User: The target is the dinitrogenase iron-molybdenum cofactor biosynthesis domain-containing protein from Ancylomarina.

Target sequence: MIAAIPVMSDTNEAQLSSKFARSPYFVLVDKSKKVYRFVKNPFANDEKGVGPKILTLLCQDNGVDAFIAFELGLKLQQLAKAKGLQFIILNENKKQLSDILKLMGID

Starting binder, the first template: QYVSMEKLFFFFTRKYPDLGPLPLFQNPEVKYITVEELEEFKKKHPEYKEAIEDGIEFVKEENQ

Here is the predicted structure of the unmutated complex.
Amino acid sequence: MIAAIPVMSDTNEAQLSSKFARSPYFVLVDKSKKVYRFVKNPFANDEKGVGPKILTLLCQDNGVDAFIAFELGLKLQQLAKAKGLQFIILNENKKQLSDILKLMGID
Amino acid sequence: QYVSMEKLFFFFTRKYPDLGPLPLFQNPEVKYITVEELEEFKKKHPEYKEAIEDGIEFVKEENQ
Repeated sequence: MIAAIPVMSDTNEAQLSSKFARSPYFVLVDKSKKVYRFVKNPFANDEKGVGPKILTLLCQDNGVDAFIAFELGLKLQQLAKAKGLQFIILNENKKQLSDILKLMGID
Repeated sequence: QYVSMEKLFFFFTRKYPDLGPLPLFQNPEVKYITVEELEEFKKKHPEYKEAIEDGIEFVKEENQ
């Protein structure tokens, strides 16, 4: 499993972004290898068509098969369902990146 | 008896670290799952029987 997490900065103390497709960064977590890395989102400020661009970046280019977030836009959900993606919608707004990594058994 | 999909996901990631993508988590509109829904999933997906039985026990323990 490779999960994508939308984050506001490229540090372990990062707050999660409330927006997935327009998040400044993503963390890509490889659960099997117990490693993660940051990816800058080049599409965060695009005017339109961000959903398909994010799916290409995360799923096709980086092998992501799960999204972990507070919220996902309806268009992104529809596109991602067609790819058989997993969705983990977090119920609490106070989790930061380090909390999620710990819950996943990483660090 | 029910649990949030968030709690169930993290239970599986800790107990079954090599478990691949589950169809169970492919609907982001579902926020909570009941024991009855897990029993139905188990019948539909016998390949996940052991994991789902542990998930059912986890849900029951969370509701005590």

Model: All structures and outcomes here are computed predictions, with no experimental check.

User: In a binder loop, Q26 touches target G84 and hydrogen-bonds to its backbone, while P28 rests on target Q77, F87 and I89. Which direction does predicted binding move with Q26M/P28A?

Model: It stays about flat. M26 contacts target G84 and L85 without the hydrogen bond, and A28 keeps F87 and I89. Gains elsewhere, including a bond from binder D18 to target S32, may offset the losses.

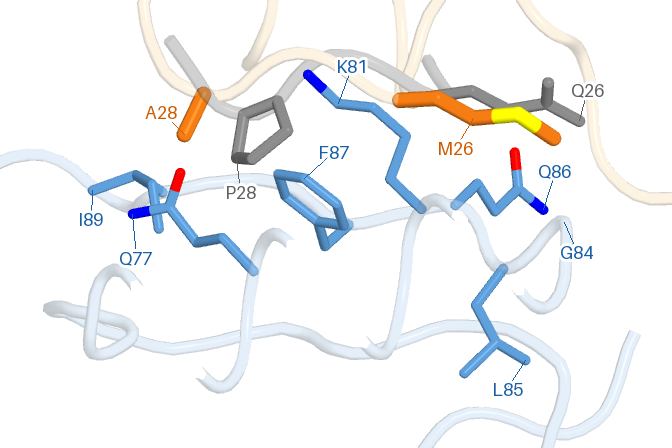
Q26M/P28A near target G84, F87 and I89, with old side chains gray, new ones orange and target residues blue. These views use one predicted model apiece and draw its polar contacts as dashes; only those that persist from model to model count as bonds in the text.

User: Does Q26H, replacing that same partner of target G84, tend to improve or spoil predicted binding?

Model: It seems to do neither. H26 still touches target G84 and bonds to the L85 backbone instead, apparently an even trade.

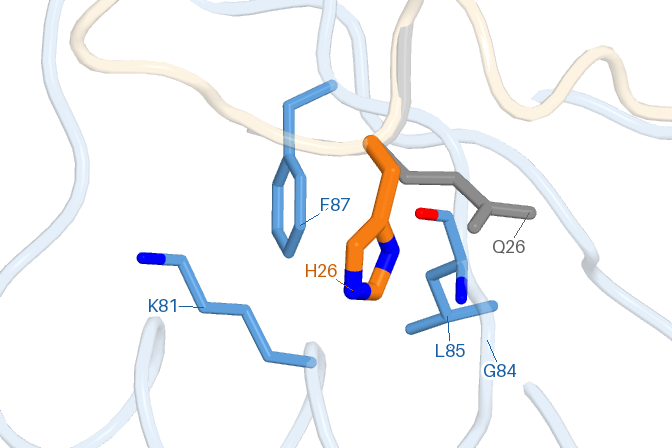
Q26H near target G84 and L85.

User: Binder P21 sits against target Q86, and P28 against Q77, F87 and I89. Is P21I/P28K predicted to be enhancing, neutral or detrimental?

Model: Detrimental, with no reliable binding arrangement found. Removing both prolines may loosen the loop, though neither substitution can be blamed individually.

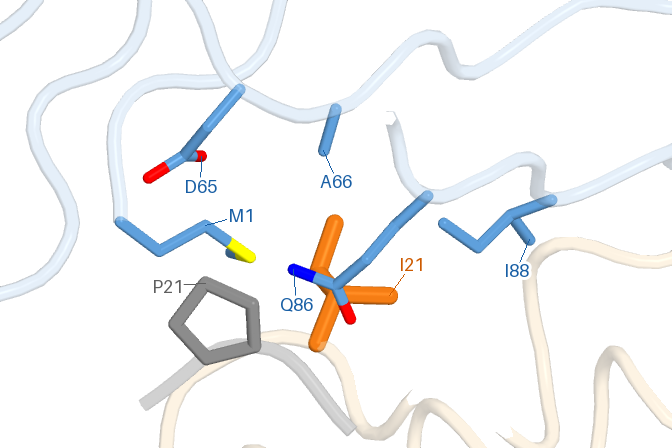
P21I, overlaid on the template's pose, near target M1, D65 and Q86.

User: In the binder's first helix, F9 contacts target M1, I68 and I88, and R14 grazes L103. Is it true that F9Y/R14N would leave binding unaffected?

Model: Yes, essentially unaffected in the prediction. Y9 keeps only target I88, while N14 hydrogen-bonds to the backbone of L103 and G105. The effects may cancel.

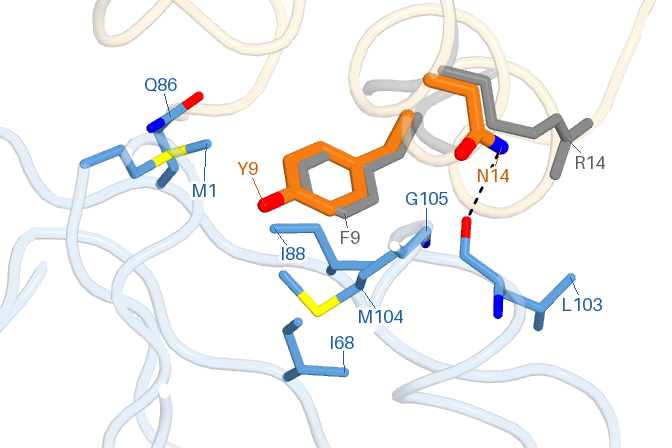
F9Y/R14N near target I88, L103 and G105.

User: Binder loop residue L22 only brushes target Q86. Would ordering L22I give me a better binder?

Model: No, an equivalent one is expected. I22 is just as peripheral, which probably explains the tolerance.

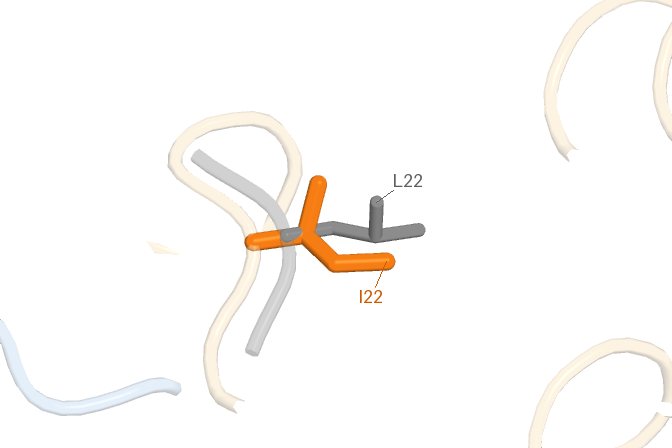
L22I, with no target residue close enough to draw.

User: Binder F9 touches target M1, I68 and I88. F25 lies against target Q86 and pairs its backbone with F87, and binder K31 touches target I89. Is F9L/F25W/K31Y an upgrade or a downgrade?

Model: A large predicted downgrade, leaving no dependable pose. Leucine may underfill its hydrophobic patch, or the bulkier rings may crowd the interface, but this variant cannot separate them.

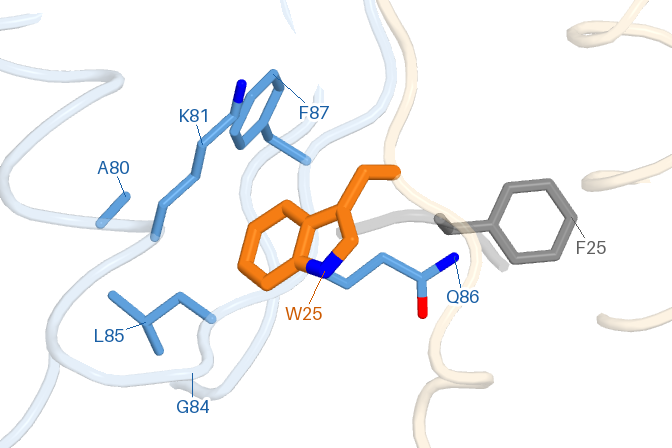
F25W near target Q86 and F87.

User: T13, in the binder's first helix, touches target K31. Which way does predicted binding move with T13V?

Model: Upward, so this becomes the template. V13 keeps target K31 and adds M1 and M104, and binder P17 gains contacts with target K31 and S32. Exchanging a hydroxyl for a methyl probably suits the two greasy methionines.

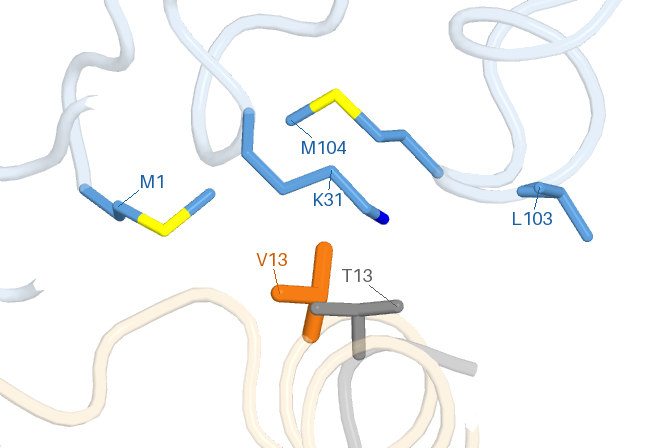
T13V near target M1, K31 and M104.

User: Binder P17 now touches target K31 and bonds through its backbone to S32. Does P17Q tend to help or harm predicted binding?

Model: Neither, so the template stands. Q17 loses target K31 but engages S32 more fully, including a hydrogen bond to its backbone, which may compensate.

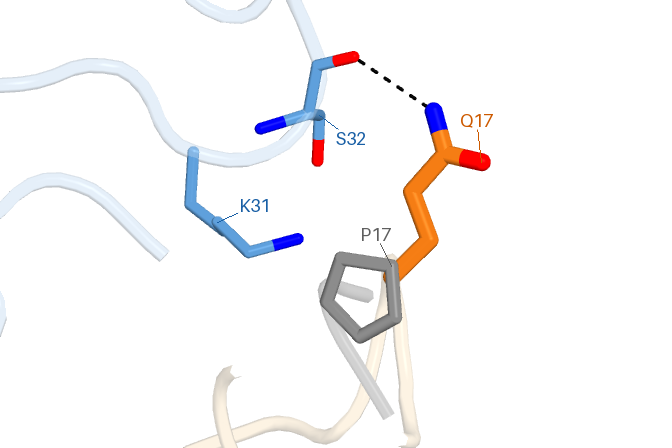
P17Q near target K31 and S32.

User: Binder E6, in the first helix, touches target L90, bonds to the N91 backbone and forms a salt bridge with K95. Q26 bonds to the target G84 backbone. How would you classify the predicted effect of E6W/Q26R?

Model: Enhancing, and both enter the template. W6 lies against target L90 and K95, while R26 only skims K81, G84, L85 and F87. Covering nonpolar surface with tryptophan plausibly outweighs the lost polar bonds, although W6 is not isolated here.

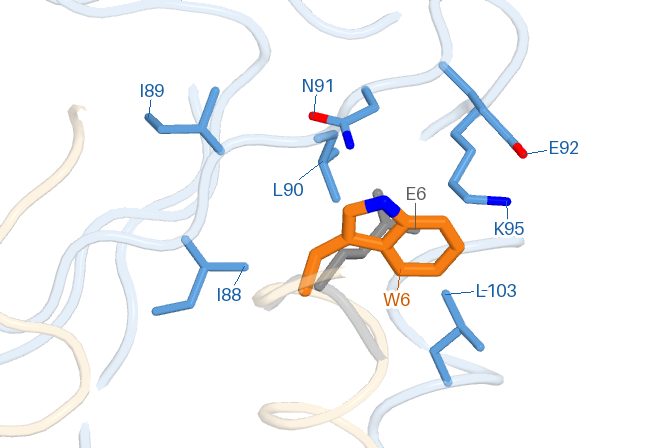
E6W near target L90, N91 and K95.

User: Binder F10, in the same helix, nestles among target I68, L90, I100, L103 and M104, and R26 skims the region around G84. Would F10N/R26H leave binding unaffected?

Model: No, predicted binding would drop sharply, with no credible complex. Histidine at 26 was tolerated earlier, so suspicion falls on placing a small, polar asparagine in a hydrophobic pocket.

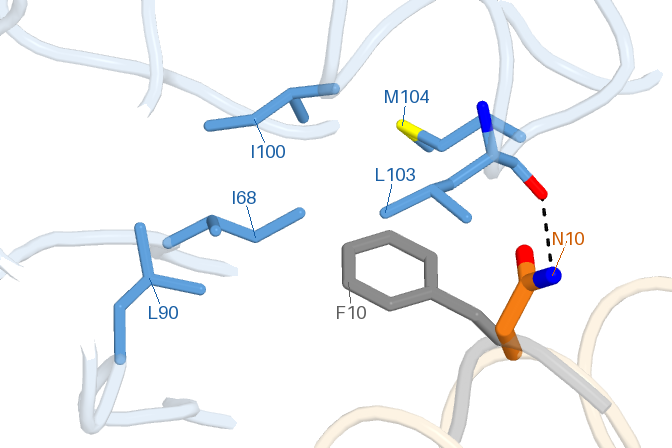
F10N near target I68, L90, I100, L103 and M104.

User: Binder loop residue G20 has no lasting target contact. Would G20N give me a better binder?

Model: No, a comparable one is predicted. N20 reaches target M1, but binder V13 loses that residue and P28 loses target I89, suggesting little net gain.

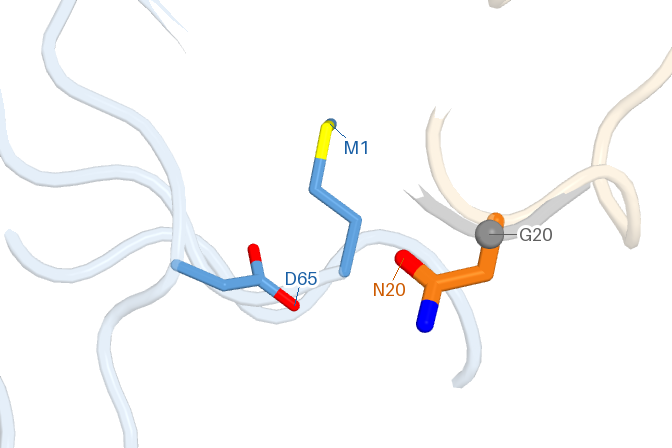
G20N near target M1 and D65.

User: Binder E29, also in the loop, lightly touches target Q77 and K81. Is E29F an upgrade or a downgrade?

Model: A predicted downgrade. F29 finds target L74, but neighboring binder P28 loses target K81 and I89. The ring may pull the loop out of place.

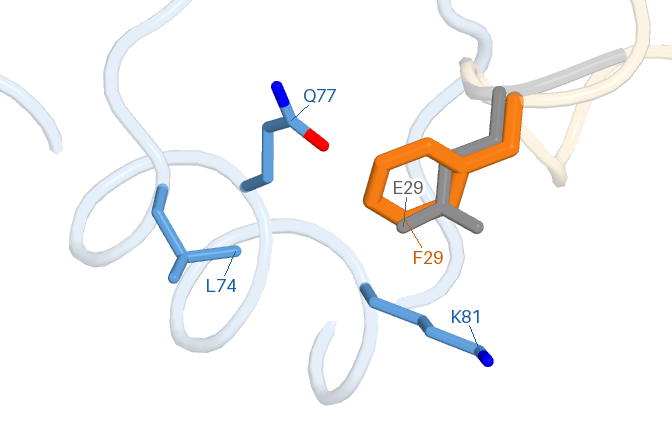
E29F near target L74, Q77 and K81.

User: Binder V13 contacts target M1, K31 and M104. R14 touches target L103 and bonds to the K102 backbone, and P28 contacts Q77, K81, F87 and I89. Where does predicted binding go with V13A/R14T/P28M?

Model: Far downward, and no convincing pose remains. Shorter helix side chains probably cover less of the target, and methionine may relax the loop, but their shares are unknown.

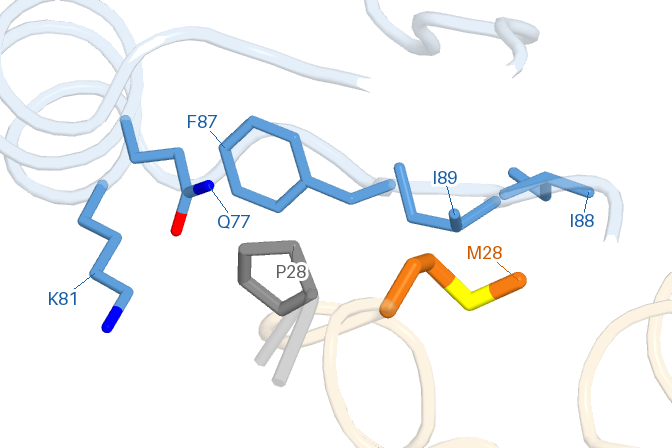
P28M, overlaid on the template's pose, near target Q77, F87 and I89.

User: Binder F9 touches target M1 and I88, and F10 fills the pocket around L90 and L103. Does F9L/F10Y tend to improve or spoil predicted binding?

Model: It spoils it badly, with no trustworthy placement. Tyrosine may bury an unpaired hydroxyl, though F9L also appeared in an earlier steep decline and could be responsible.

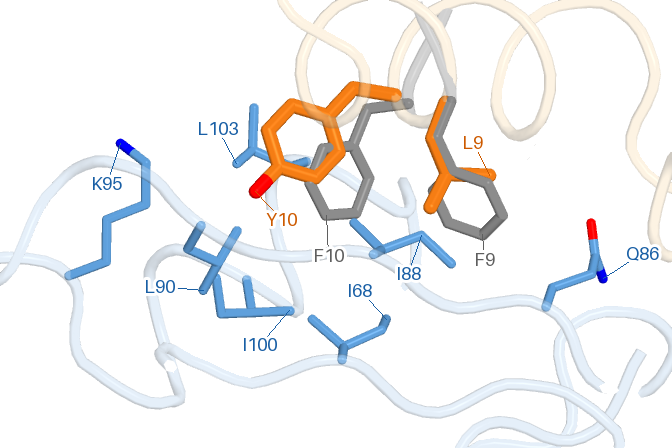
F9L/F10Y, overlaid on the template's pose, near target I68, I88 and L90.

User: Binder loop residue N27 grazes target K81 and F87, and Y32, in a binder strand, grazes target N91. Is N27G/Y32N predicted to be enhancing, neutral or detrimental?

Model: Strongly detrimental. G27 still grazes the same residues and N32 has no stable contact, while binder P28 loses target Q77, K81 and F87. The original residues may support the binder's own shape.

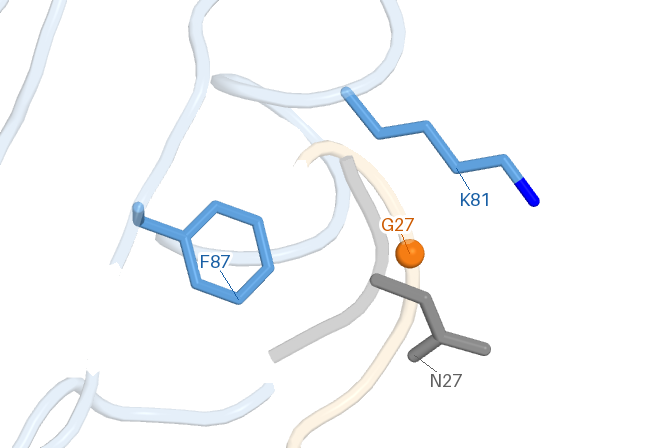
N27G near target K81 and F87.

User: Would F10M/Y32I, changing the binder's pocket-filling ring and its light contact with target N91, leave binding unaffected?

Model: No, predicted binding would fall steeply, without a reliable pose. Flexible methionine may fill the pocket less well, but losing binder Y32 is again a possible cause.

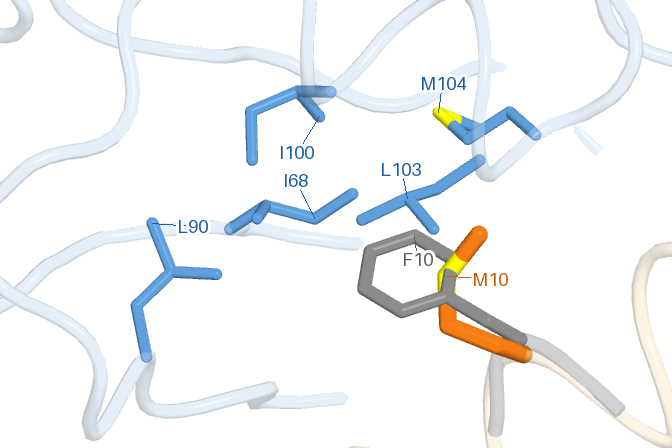
F10M near target I68, L90, L103 and M104.

User: Binder F9 currently touches target M1 and I88. Would F9Y alone give me a better binder?

Model: Yes, a better one is predicted, and it becomes the template. Y9 trades target M1 for I68 and keeps I88, perhaps seating its ring better. The earlier flat result included R14N and lacked W6 and V13, so context may matter.

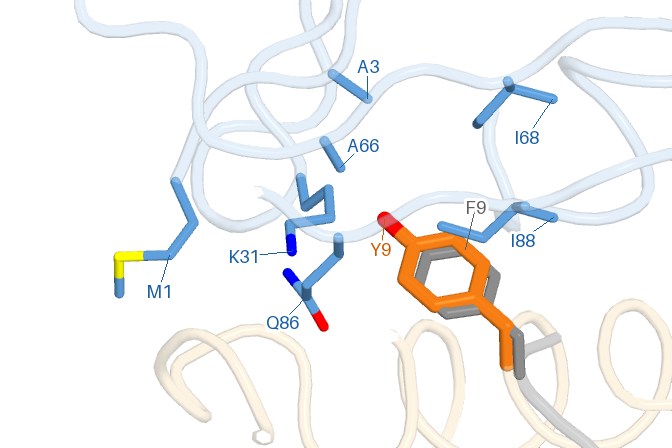
F9Y near target M1, I68 and I88.

User: Binder strand residue S4 brushes target N91, helix residue M5 has no steady contact, and R26 touches target G84. Is S4K/M5L/R26Q an upgrade or a downgrade?

Model: A predicted upgrade, and all three join the template. Q26 regains its bond to the target G84 backbone and touches Q86, while binder F25 gains target I88. That restored bond may help, but K4 and L5, with no steady target contact, could act indirectly.

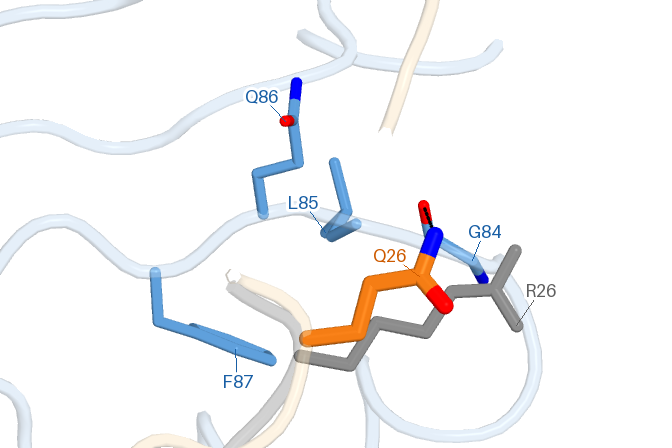
R26Q near target G84 and Q86.

User: Binder Y9 contacts target I68 and I88, D18 hydrogen-bonds to S32, and L22's backbone bonds to Q86. Which direction does predicted binding move with Y9F/D18T/L22F?

Model: Downward, so the template stays. F9 trades target I68 for M1, and F22 keeps the backbone bond. Neither T18 nor binder P17 bonds to target S32 now. Those losses and undoing the helpful tyrosine probably contribute.

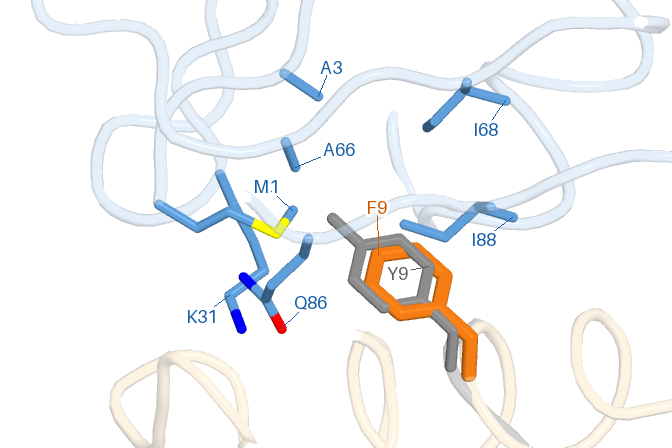
Y9F near target M1, I68 and I88.

User: Which design is best overall?

Model: The one carrying S4K/M5L/E6W/F9Y/T13V, with Q26 restored. It has a confidently modelled interface and is predicted to bind far better than the start.

Its sequence: QYVKLWKLYFFFVRKYPDLGPLPLFQNPEVKYITVEELEEFKKKHPEYKEAIEDGIEFVKEENQ

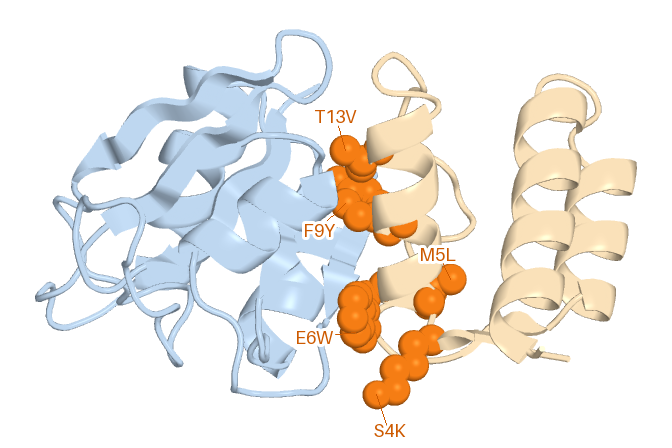
The final complex, with the target pale blue, the binder pale orange and side chains that differ from the start as orange spheres.

User: What does this target want from a binder?

Model: The predictions favor a largely hydrophobic helix face. Binder F10 fills the pocket formed by target I68, I88, L90, I100, L103 and M104. Around it, they favor tryptophan at 6 over target L90 and K95, tyrosine at 9 against I68 and I88, and valine at 13 beside M104. Only Y9 and V13 show gains as single substitutions.

The binder's loop supplies a second grip. The backbones of L22 and F25 bond to target Q86 and F87, Q26 bonds to the G84 backbone, and P28 rests on Q77 and F87. At the edge, binder D18 offers a polar partner to target S32. Position 26 tolerates several side chains, and 17, 20 and 22 each accept a substitution without benefit.

The predictions argue against phenylalanine at binder position 29. They also discourage replacing F10 or Y32, putting leucine at 9, or putting long side chains at 28, although that evidence comes only from combined substitutions.